Phe16 and its acidic neighbours: what a carrier domain asks of a minibinder

Phe16 is the one aromatic residue in this site on the target, the carrier domain-containing protein from Ideonella sakaiensis, and it sits among acids: Glu14 and Asp15 beside it, with Asp35, Asp38, Glu41, Glu47, Asp48 and Glu53 elsewhere on the surface. Between them lie greasy patches made by Leu37, Leu40 and Met44. Carrier proteins of this family hold their cargo on an arm attached to a conserved serine.

The binder is a 94-residue helical minibinder that touches the target through helices 2 and 3. Each mutant below was built on the running best and compared with it. The structures are predicted, and the binding labels were worked out from how those predicted interfaces scored, so nothing here was measured and real binding remains unknown.

Target sequence: METARAWLDRVAEEDFGAGLAGLPEDAKLRDHGLDSLDVLELTMAVEDAFGCEIDDAEVGDIDNVTVGRMLDLLERHAGLRRA

Starting binder sequence: SMEETLEEVLEEARALPPDADGAEARRERRPPMLAGARYAQRLRELIAEAEAAGDEERAAEVQRELDQVQSLRGQIYGILAPLFKEALRELLAQ

Co-folded model of the target and the binder:
Amino acid sequence: METARAWLDRVAEEDFGAGLAGLPEDAKLRDHGLDSLDVLELTMAVEDAFGCEIDDAEVGDIDNVTVGRMLDLLERHAGLRRA
Amino acid sequence: SMEETLEEVLEEARALPPDADGAEARRERRPPMLAGARYAQRLRELIAEAEAAGDEERAAEVQRELDQVQSLRGQIYGILAPLFKEALRELLAQ
Repeated sequence: METARAWLDRVAEEDFGAGLAGLPEDAKLRDHGLDSLDVLELTMAVEDAFGCEIDDAEVGDIDNVTVGRMLDLLERHAGLRRA
Repeated sequence: SMEETLEEVLEEARALPPDADGAEARRERRPPMLAGARYAQRLRELIAEAEAAGDEERAAEVQRELDQVQSLRGQIYGILAPLFKEALRELLAQ
């Protein structure tokens, strides 16, 4: 089973062309090729892949979502090891 | 065109029956929504190129297209992703 980091890096690259590999957890997705609508789509990809529901309270300020925030969601909802 | 594709997705989303499975509806429409995301990214690249060339008229032209694409994406997500409606409403009201 992929780690949360591997899943995130792969999907960001495959679905959005965004390179997140090697970024620190406090890196904002918006600074690395994923605008707020892309972050929403990415969140829905997590829901689809793992059969879960994530609402806006869990995402928080969508303009400031970080790599670490996405890893938190994946750990919580998909049960993946973080890294 | 990407606008026509997204307009069709929006029409389909608006026509969904009230008992439609939300997760399935989103899954079925992911390919055109991802194409829209990639297109928006390409438009940003074109804006940056126009700005670097000092071509303000071209940059404004591409910005208007980007605004339309983003508006369509936002409207579609407002229907297909109801758990995010509040965040989308604030984002689109900017």

1. The first mutant combined Arg38Lys on helix 2 with Ala81Gly and Ala87Asp on helix 3. Predicted binding was greatly reduced, and the starting design stayed the running best. There, binder Arg38 hydrogen-bonded to the backbone of target Glu14 and Asp15 and packed against Asp15 and Phe16. Ala81 only grazed Met44, and Ala87 had no steady contact. The mutant's placement on the target was too uncertain to read new contacts. Losing arginine's larger polar head may have hurt, but the three substitutions were not separated.

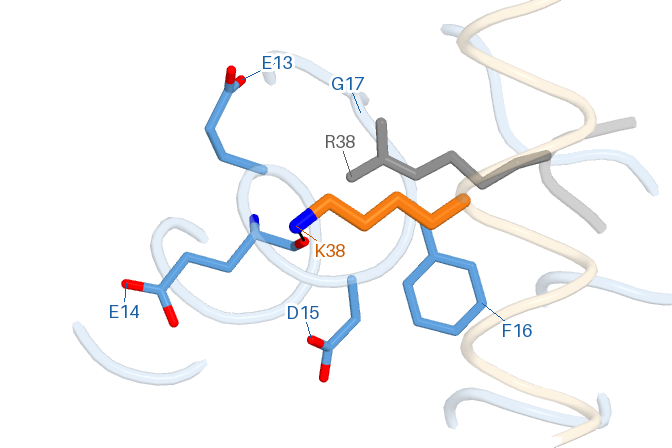
Arg38Lys is shown with the old side chain in gray, the new one in orange and target residues, including Glu14, Asp15 and Phe16, in blue. Each close-up shows one of several predicted models, with close polar atoms joined by dashes; a bond that most other predictions lack is treated as absent in the text.

2. Next came Thr5Ile on helix 1 plus Asp67Glu and Gln70Leu on helix 3. This was a far poorer predicted binder, so the starting design was kept. Binder Gln70 had hydrogen-bonded to target Asp35, while Thr5 and Asp67 had touched nothing steadily. Leucine cannot make that hydrogen bond, which is a plausible part of the loss. With no trustworthy placement for the mutant, though, the blame cannot be assigned to one substitution.

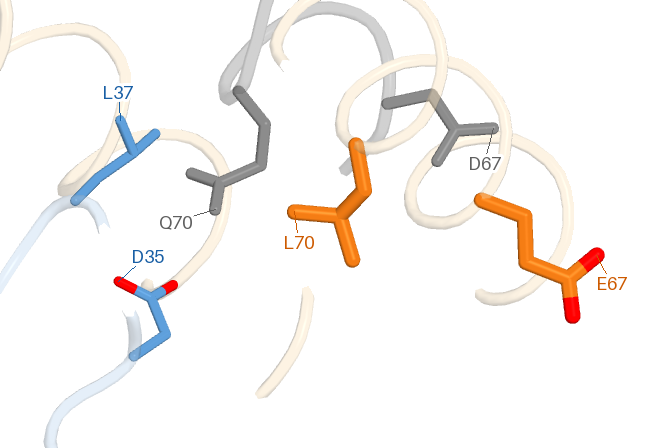
Gln70Leu and Asp67Glu are laid onto the earlier design's pose, near target Asp35 and Leu37.

3. Met33Ala was a single substitution on helix 2. The mutant was predicted to bind far more weakly and was not carried forward. Binder Met33 had made only a light contact with target Glu41, and Ala33 made none. Other contacts went too: the Arg27 salt bridge with Asp48, Phe84 against Asp56 and Leu88 against Leu40. The smaller side chain may have disturbed how the binder sat, since the direct contact alone looks too minor to explain so large a drop.

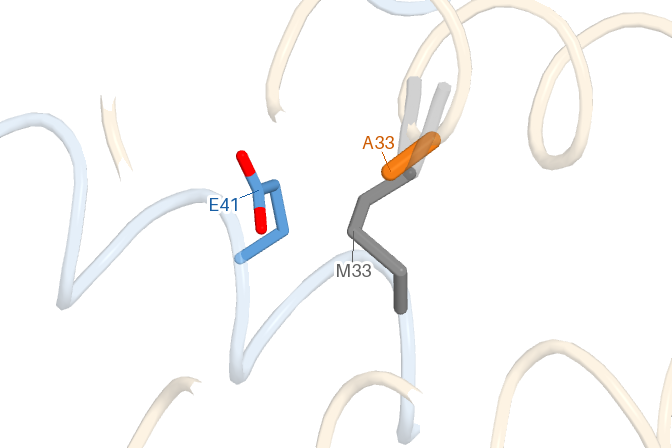
Met33Ala is shown beside target Glu41.

4. Ala25Arg, Ala37Ser and Arg38Ala were made together on helix 2. Predicted binding fell a long way, and the running best did not change. Before the change, binder Ala37 packed against target Phe16, and Arg38 held the backbone of Glu14 and Asp15 while lying against Asp15 and Phe16. Ala25 had no steady contact. Alanine at 38 cannot supply those side-chain hydrogen bonds, a likely contributor, but the mutant had no reliable placement and the substitutions were not tested apart.

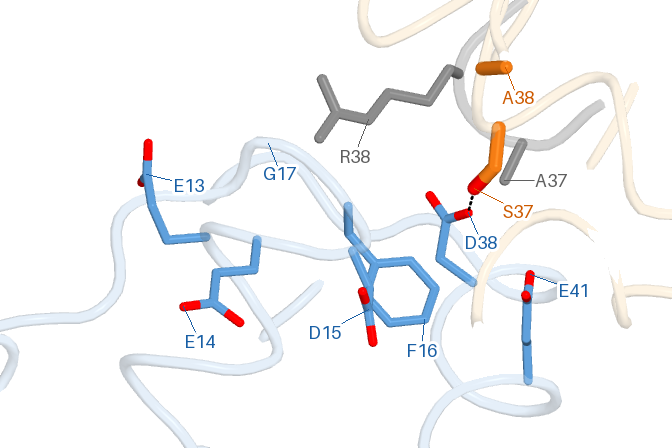
Arg38Ala and Ala37Ser are shown near target Glu14, Asp15, Phe16 and Glu41.

5. Gly74Trp put a large aromatic on helix 3. It was a poorer predicted binder, by a plain margin, and the starting design remained in place. Binder Gly74 had only brushed target Leu37. Trp74 packed against it properly, but binder Leu91 lost its own contact with the same leucine. The bulky ring probably replaced one greasy contact with another instead of adding to the total.

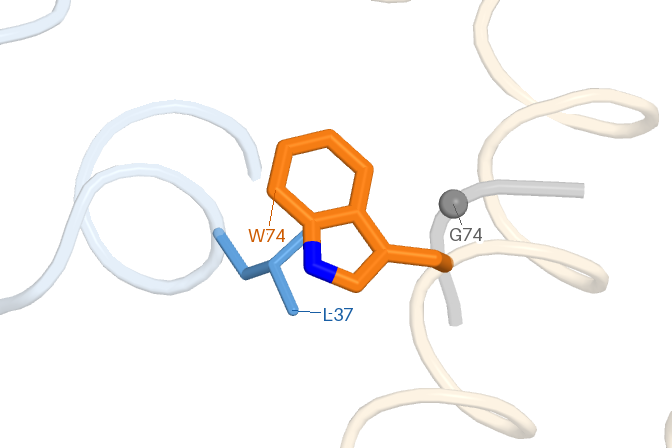
Gly74Trp is shown against target Leu37.

6. Arg73Lys, also on helix 3, kept the positive charge. Even so, the mutant was predicted to bind far more weakly, and it was dropped. Binder Arg73 had formed salt bridges with target Asp35 and Asp38 and packed against Leu37. No dependable placement emerged for Lys73, so its contacts are unknown. Charge alone was evidently not enough here; arginine's larger, flatter head may suit a spot between two acids and a leucine better.

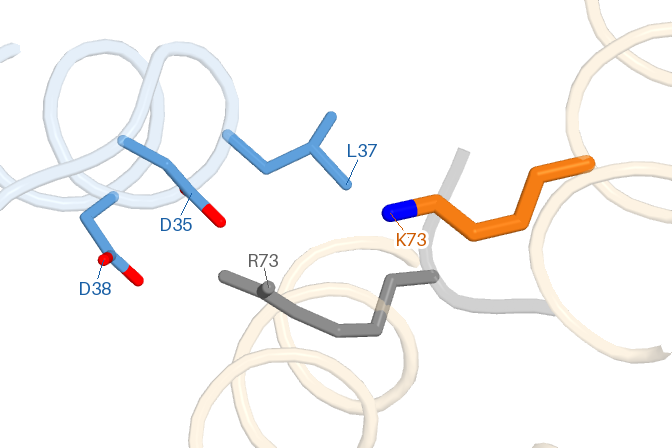
Arg73Lys is laid onto the earlier design's pose, near target Asp35, Leu37 and Asp38.

7. This mutant joined Arg26Tyr and Gln41Arg on helix 2 with Leu83Arg on helix 3. Predicted binding was improved, and all three substitutions were carried forward. Binder Arg26 had packed on target Met44 and paired with Glu47; Tyr26 packed on Glu41 and Met44 and hydrogen-bonded to Glu41. Arg41 replaced a glancing contact with hydrogen bonds to the backbone of Gly17 and Gly33, plus packing on Ala18. Arg83 formed a salt bridge with Glu47, perhaps making up for the one lost at 26. The gain belongs to the set, not to any one member.

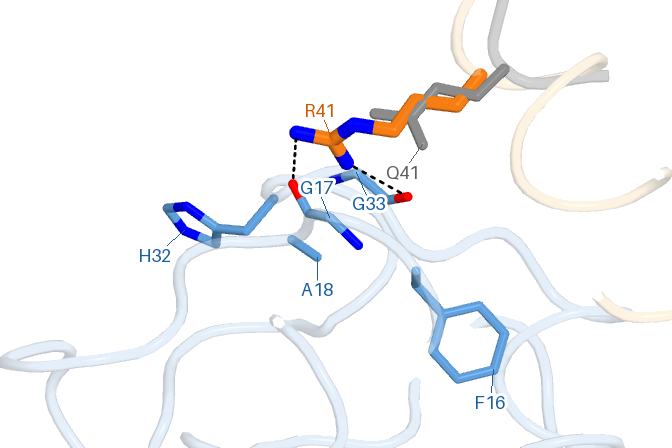
Gln41Arg is shown among target Phe16, Gly17, Ala18 and Gly33.

8. Ala87Tyr on helix 3 was tried on the new running best. Predicted binding was unchanged, and Ala87 was retained. In this background, Ala87 packed on target Ile62 and its backbone hydrogen-bonded to Asp56. Tyr87 spread over Leu40, Asp56, Val59 and Ile62, but that backbone hydrogen bond was no longer seen. The extra packing may have been offset by that loss.

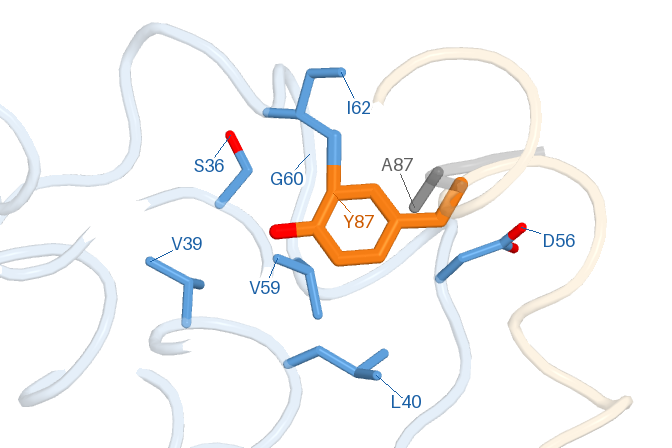
Ala87Tyr is shown near target Leu40, Asp56, Val59 and Ile62.

9. Tyr26Trp exchanged one aromatic for another on helix 2. The mutant was a better predicted binder and became the running best. Binder Trp26 kept the hydrogen bond to target Glu41 and the packing on Glu41 and Met44, then reached Ala45 and Asp48 as well. Arg83 also gained packing on Glu53. The larger aromatic surface probably helped, and because this was a single substitution, the improvement can be credited to it.

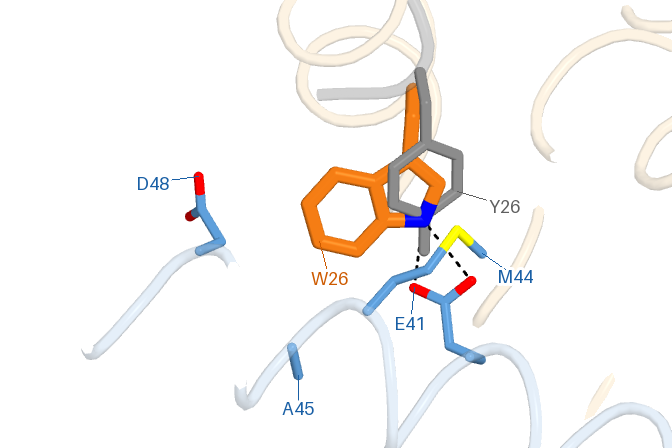
Tyr26Trp is shown over target Glu41, Met44, Ala45 and Asp48.

10. Arg30Glu and Arg41Tyr on helix 2 were combined with Glu86Lys on helix 3. The mutant came out level with the running best in predicted binding, so nothing was carried forward. Binder Arg30 had bridged target Asp15 and Glu41, whereas Glu30 placed a like charge near Glu41 and Asp48. Tyr41 packed across Phe16, Gly17, Ala18, Gly33 and Leu34, in place of Arg41's hydrogen bond to the Phe16 backbone and packing on Gly33. Lys86 had no steady contact. The binder also shifted: Trp26 lost its hydrogen bond to Glu41, while Arg38 and Arg44 gained contacts. New packing may have balanced lost charge pairing, but the combination cannot show which change did what.

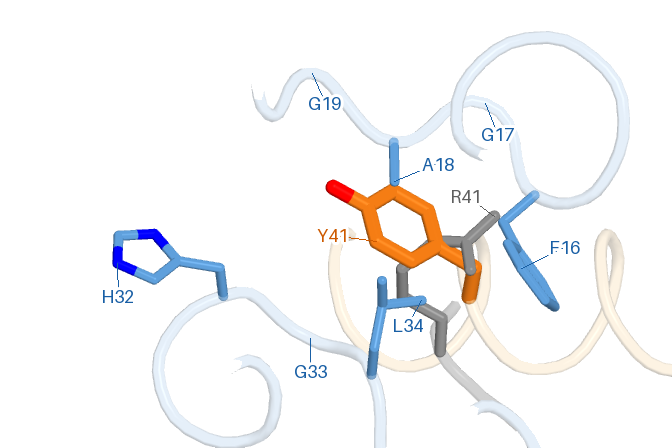
Arg41Tyr is shown among target Phe16, Gly17, Ala18, Gly33 and Leu34.

11. Leu34Ala and Arg44Ala on helix 2 were paired with Leu88Tyr on helix 3. This was a far poorer predicted binder, and the running best stood. Binder Leu34 had packed on target Asp15, Phe16 and Glu41; Ala34 kept only Asp15. Arg44's salt bridge with Asp35 vanished. Tyr88 did add Met44 to its packing on Leu40, but Trp26 lost its hydrogen bond to Glu41 and Ala37 came away from Phe16. Two trimmed side chains probably cost more than the tyrosine returned, though their separate shares are unknown.

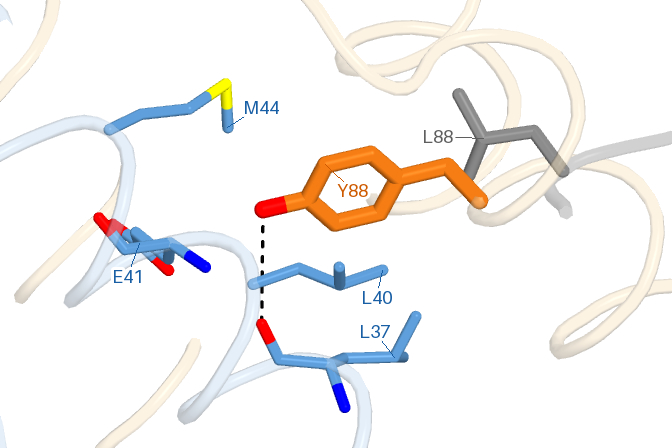
Leu88Tyr is shown with the old binder laid onto the new pose, near target Leu37, Leu40, Glu41 and Met44.

12. Gln68Glu changed a helix 3 residue from neutral to negative. Predicted binding was unchanged, and Gln68 stayed. Neither side chain had a steady contact with the target, which fits the flat result. Binder Phe84 picked up packing on target Ile54 and Val59, without a visible benefit.

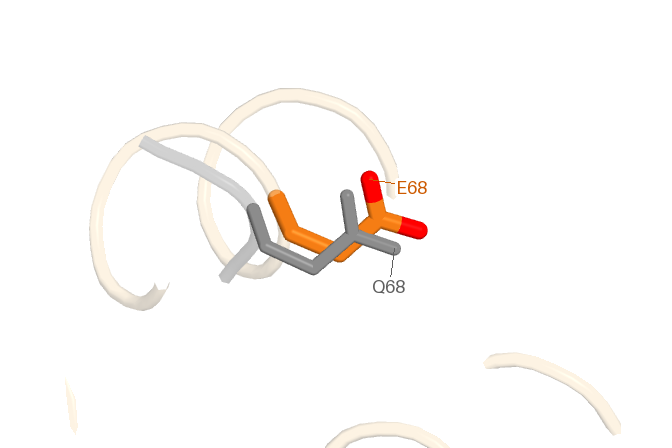
Gln68Glu is shown, with no target residue close enough to be drawn.

13. Arg30Glu was now made alone on helix 2. The mutant was predicted to bind far more weakly and was discarded. Binder Arg30's salt bridges with target Asp15 and Glu41 were replaced by a negative side chain close to Glu41 and Asp48. Trp26 also lost its hydrogen bond to Glu41, and Arg41 its packing on Gly33. Repulsion between like charges is the likely reason. Since the same substitution was tolerated in paragraph 10, Arg41Tyr, Glu86Lys or both seem to have compensated there.

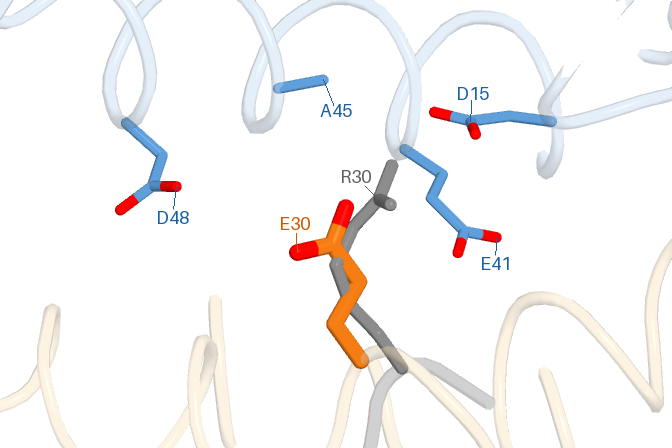
Arg30Glu is shown near target Asp15, Glu41 and Asp48.

14. Arg41Leu removed a positive charge from helix 2. It made no real difference to predicted binding, and Arg41 was kept. Binder Leu41 still packed on target Gly33 but gave up the hydrogen bond to the Phe16 backbone. Meanwhile, Arg44 gained one to the backbone of Gly33, and Phe84 gained packing on Val59. Those gains may have covered the loss.

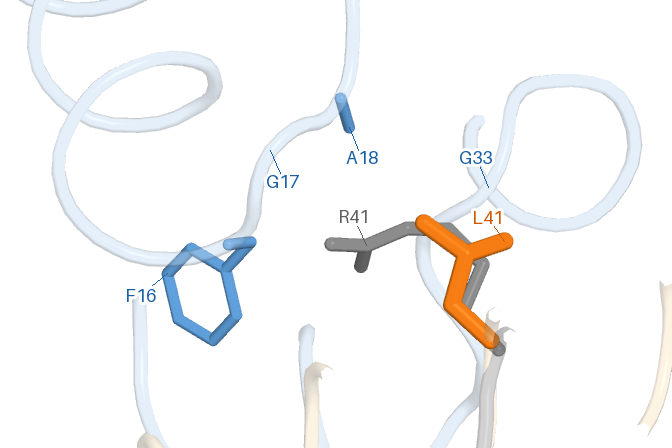
Arg41Leu is shown near target Phe16, Gly17, Ala18 and Gly33.

15. Ala87Ser returned to position 87 on helix 3 with a small polar side chain. Predicted binding held steady, so Ala87 remained. Binder Ser87 kept the packing on target Ile62 and hydrogen-bonded to Asp56 through both backbone and side chain; the backbone of Glu86 joined in. The contacts do not explain why these additions brought no gain.

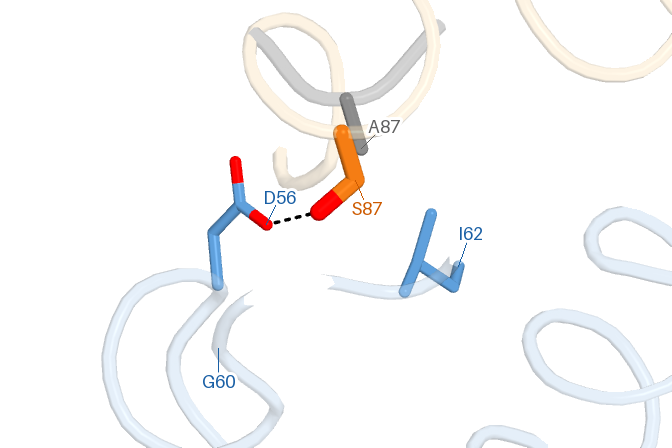
Ala87Ser is shown near target Asp56, Gly60 and Ile62.

16. Glu86Arg reversed a charge on helix 3. The mutant was about as good a predicted binder as the running best, which was left alone. Binder Glu86 had barely met target Asp56, and Arg86 packed against it. No salt bridge was seen, which may be why the opposite charge brought so little.

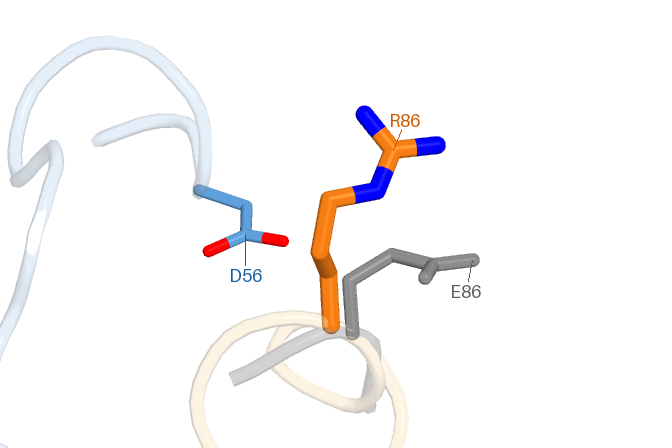
Glu86Arg is shown beside target Asp56.

17. Arg73Tyr replaced the helix 3 arginine with an aromatic. Predicted binding was greatly reduced, and Arg73 was retained. Binder Tyr73 still packed on target Leu37, but the salt bridges with Asp35 and Asp38 were gone. The binder shifted, costing Trp26 its hydrogen bond to Glu41 and its packing on Ala45, and Arg38 its hydrogen bond to the Asp15 backbone. Packing on the leucine evidently could not stand in for the lost charge pairing.

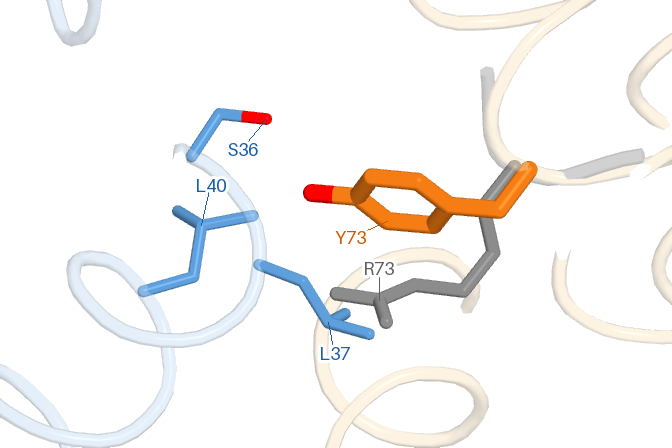
Arg73Tyr is shown with the old binder laid onto the new pose, near target Ser36, Leu37 and Leu40.

18. Leu91Arg put a positive charge near the end of helix 3. The mutant was a better predicted binder and became the running best. Binder Leu91 had packed on target Leu37; Arg91 merely skimmed Asp48. Phe84 moved from Leu40 to Met44, Glu47 and Asp48, while Arg83 lost its contacts with Glu47 and Glu53. A positive charge may suit this acidic surface, but the contacts explain the gain only in part.

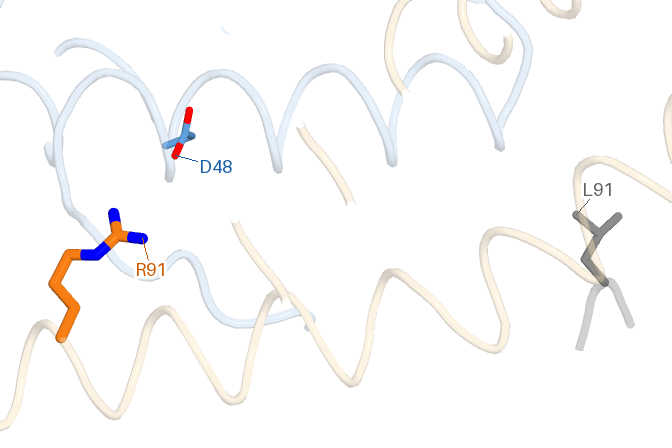
Leu91Arg is shown with the old binder laid onto the new pose, near target Asp48.

19. Asp67Glu lengthened an acidic side chain on helix 3. Predicted binding was unchanged, and Asp67 stayed. Neither version had a steady contact with the target, so a neutral result is unsurprising.

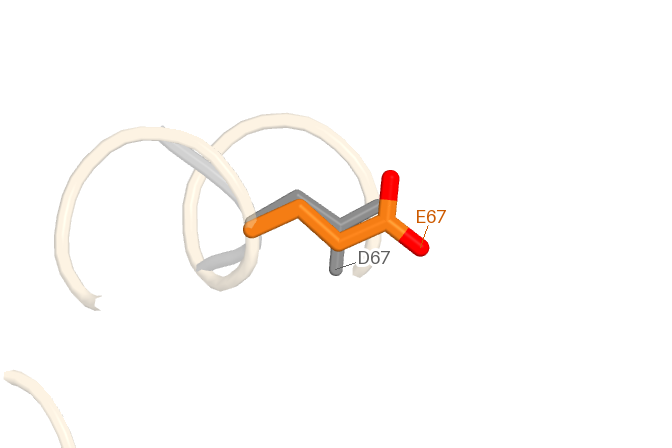
Asp67Glu is shown, with no target residue close enough to be drawn.

The overall best was the mutant from paragraph 18, which carries Trp26, Arg41, Arg83 and Arg91. It was a far better predicted binder than the starting design, with a confidently predicted interface.

Final binder sequence: SMEETLEEVLEEARALPPDADGAEAWRERRPPMLAGARYARRLRELIAEAEAAGDEERAAEVQRELDQVQSLRGQIYGILAPRFKEALRERLAQ

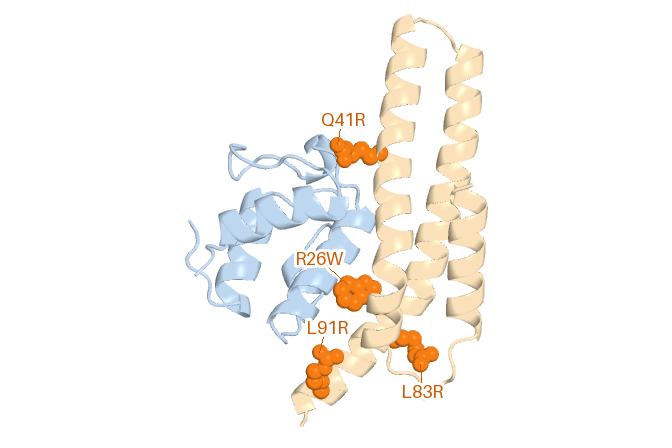
The whole final complex is shown with the target in pale blue, the binder in pale orange and the side chains that differ from the start as orange spheres.

So what does this target want? The predictions favor a broad aromatic at binder position 26, over target Glu41 and Met44: tryptophan did better than tyrosine in a direct comparison. They favor arginine at 73, facing Asp35 and Asp38, where neither lysine nor tyrosine would do. At 30, arginine suits Asp15 and Glu41, and glutamate alone is best avoided. Arginine at 91 also helped, for reasons less clear.

Other positions deserve care with less certainty. Arg38 beside Phe16, Gln70 at Asp35, and Leu34 and Arg44 were all altered only within losing combinations, so keeping them is prudent, not proven. Met33 is worth keeping despite its slight contact, and position 74 is better left small than filled with tryptophan.

Position 41 is forgiving: leucine matched arginine, and tyrosine was tolerated in a combination. Positions 67, 68 and 86 accepted single changes without effect, as did 87 with tyrosine or serine. Overall, the predictions favor positive side chains that pair with the acids and an aromatic that covers Met44. They warn against negative charge facing Glu41 and Asp48, and against giving up an established salt bridge for packing alone.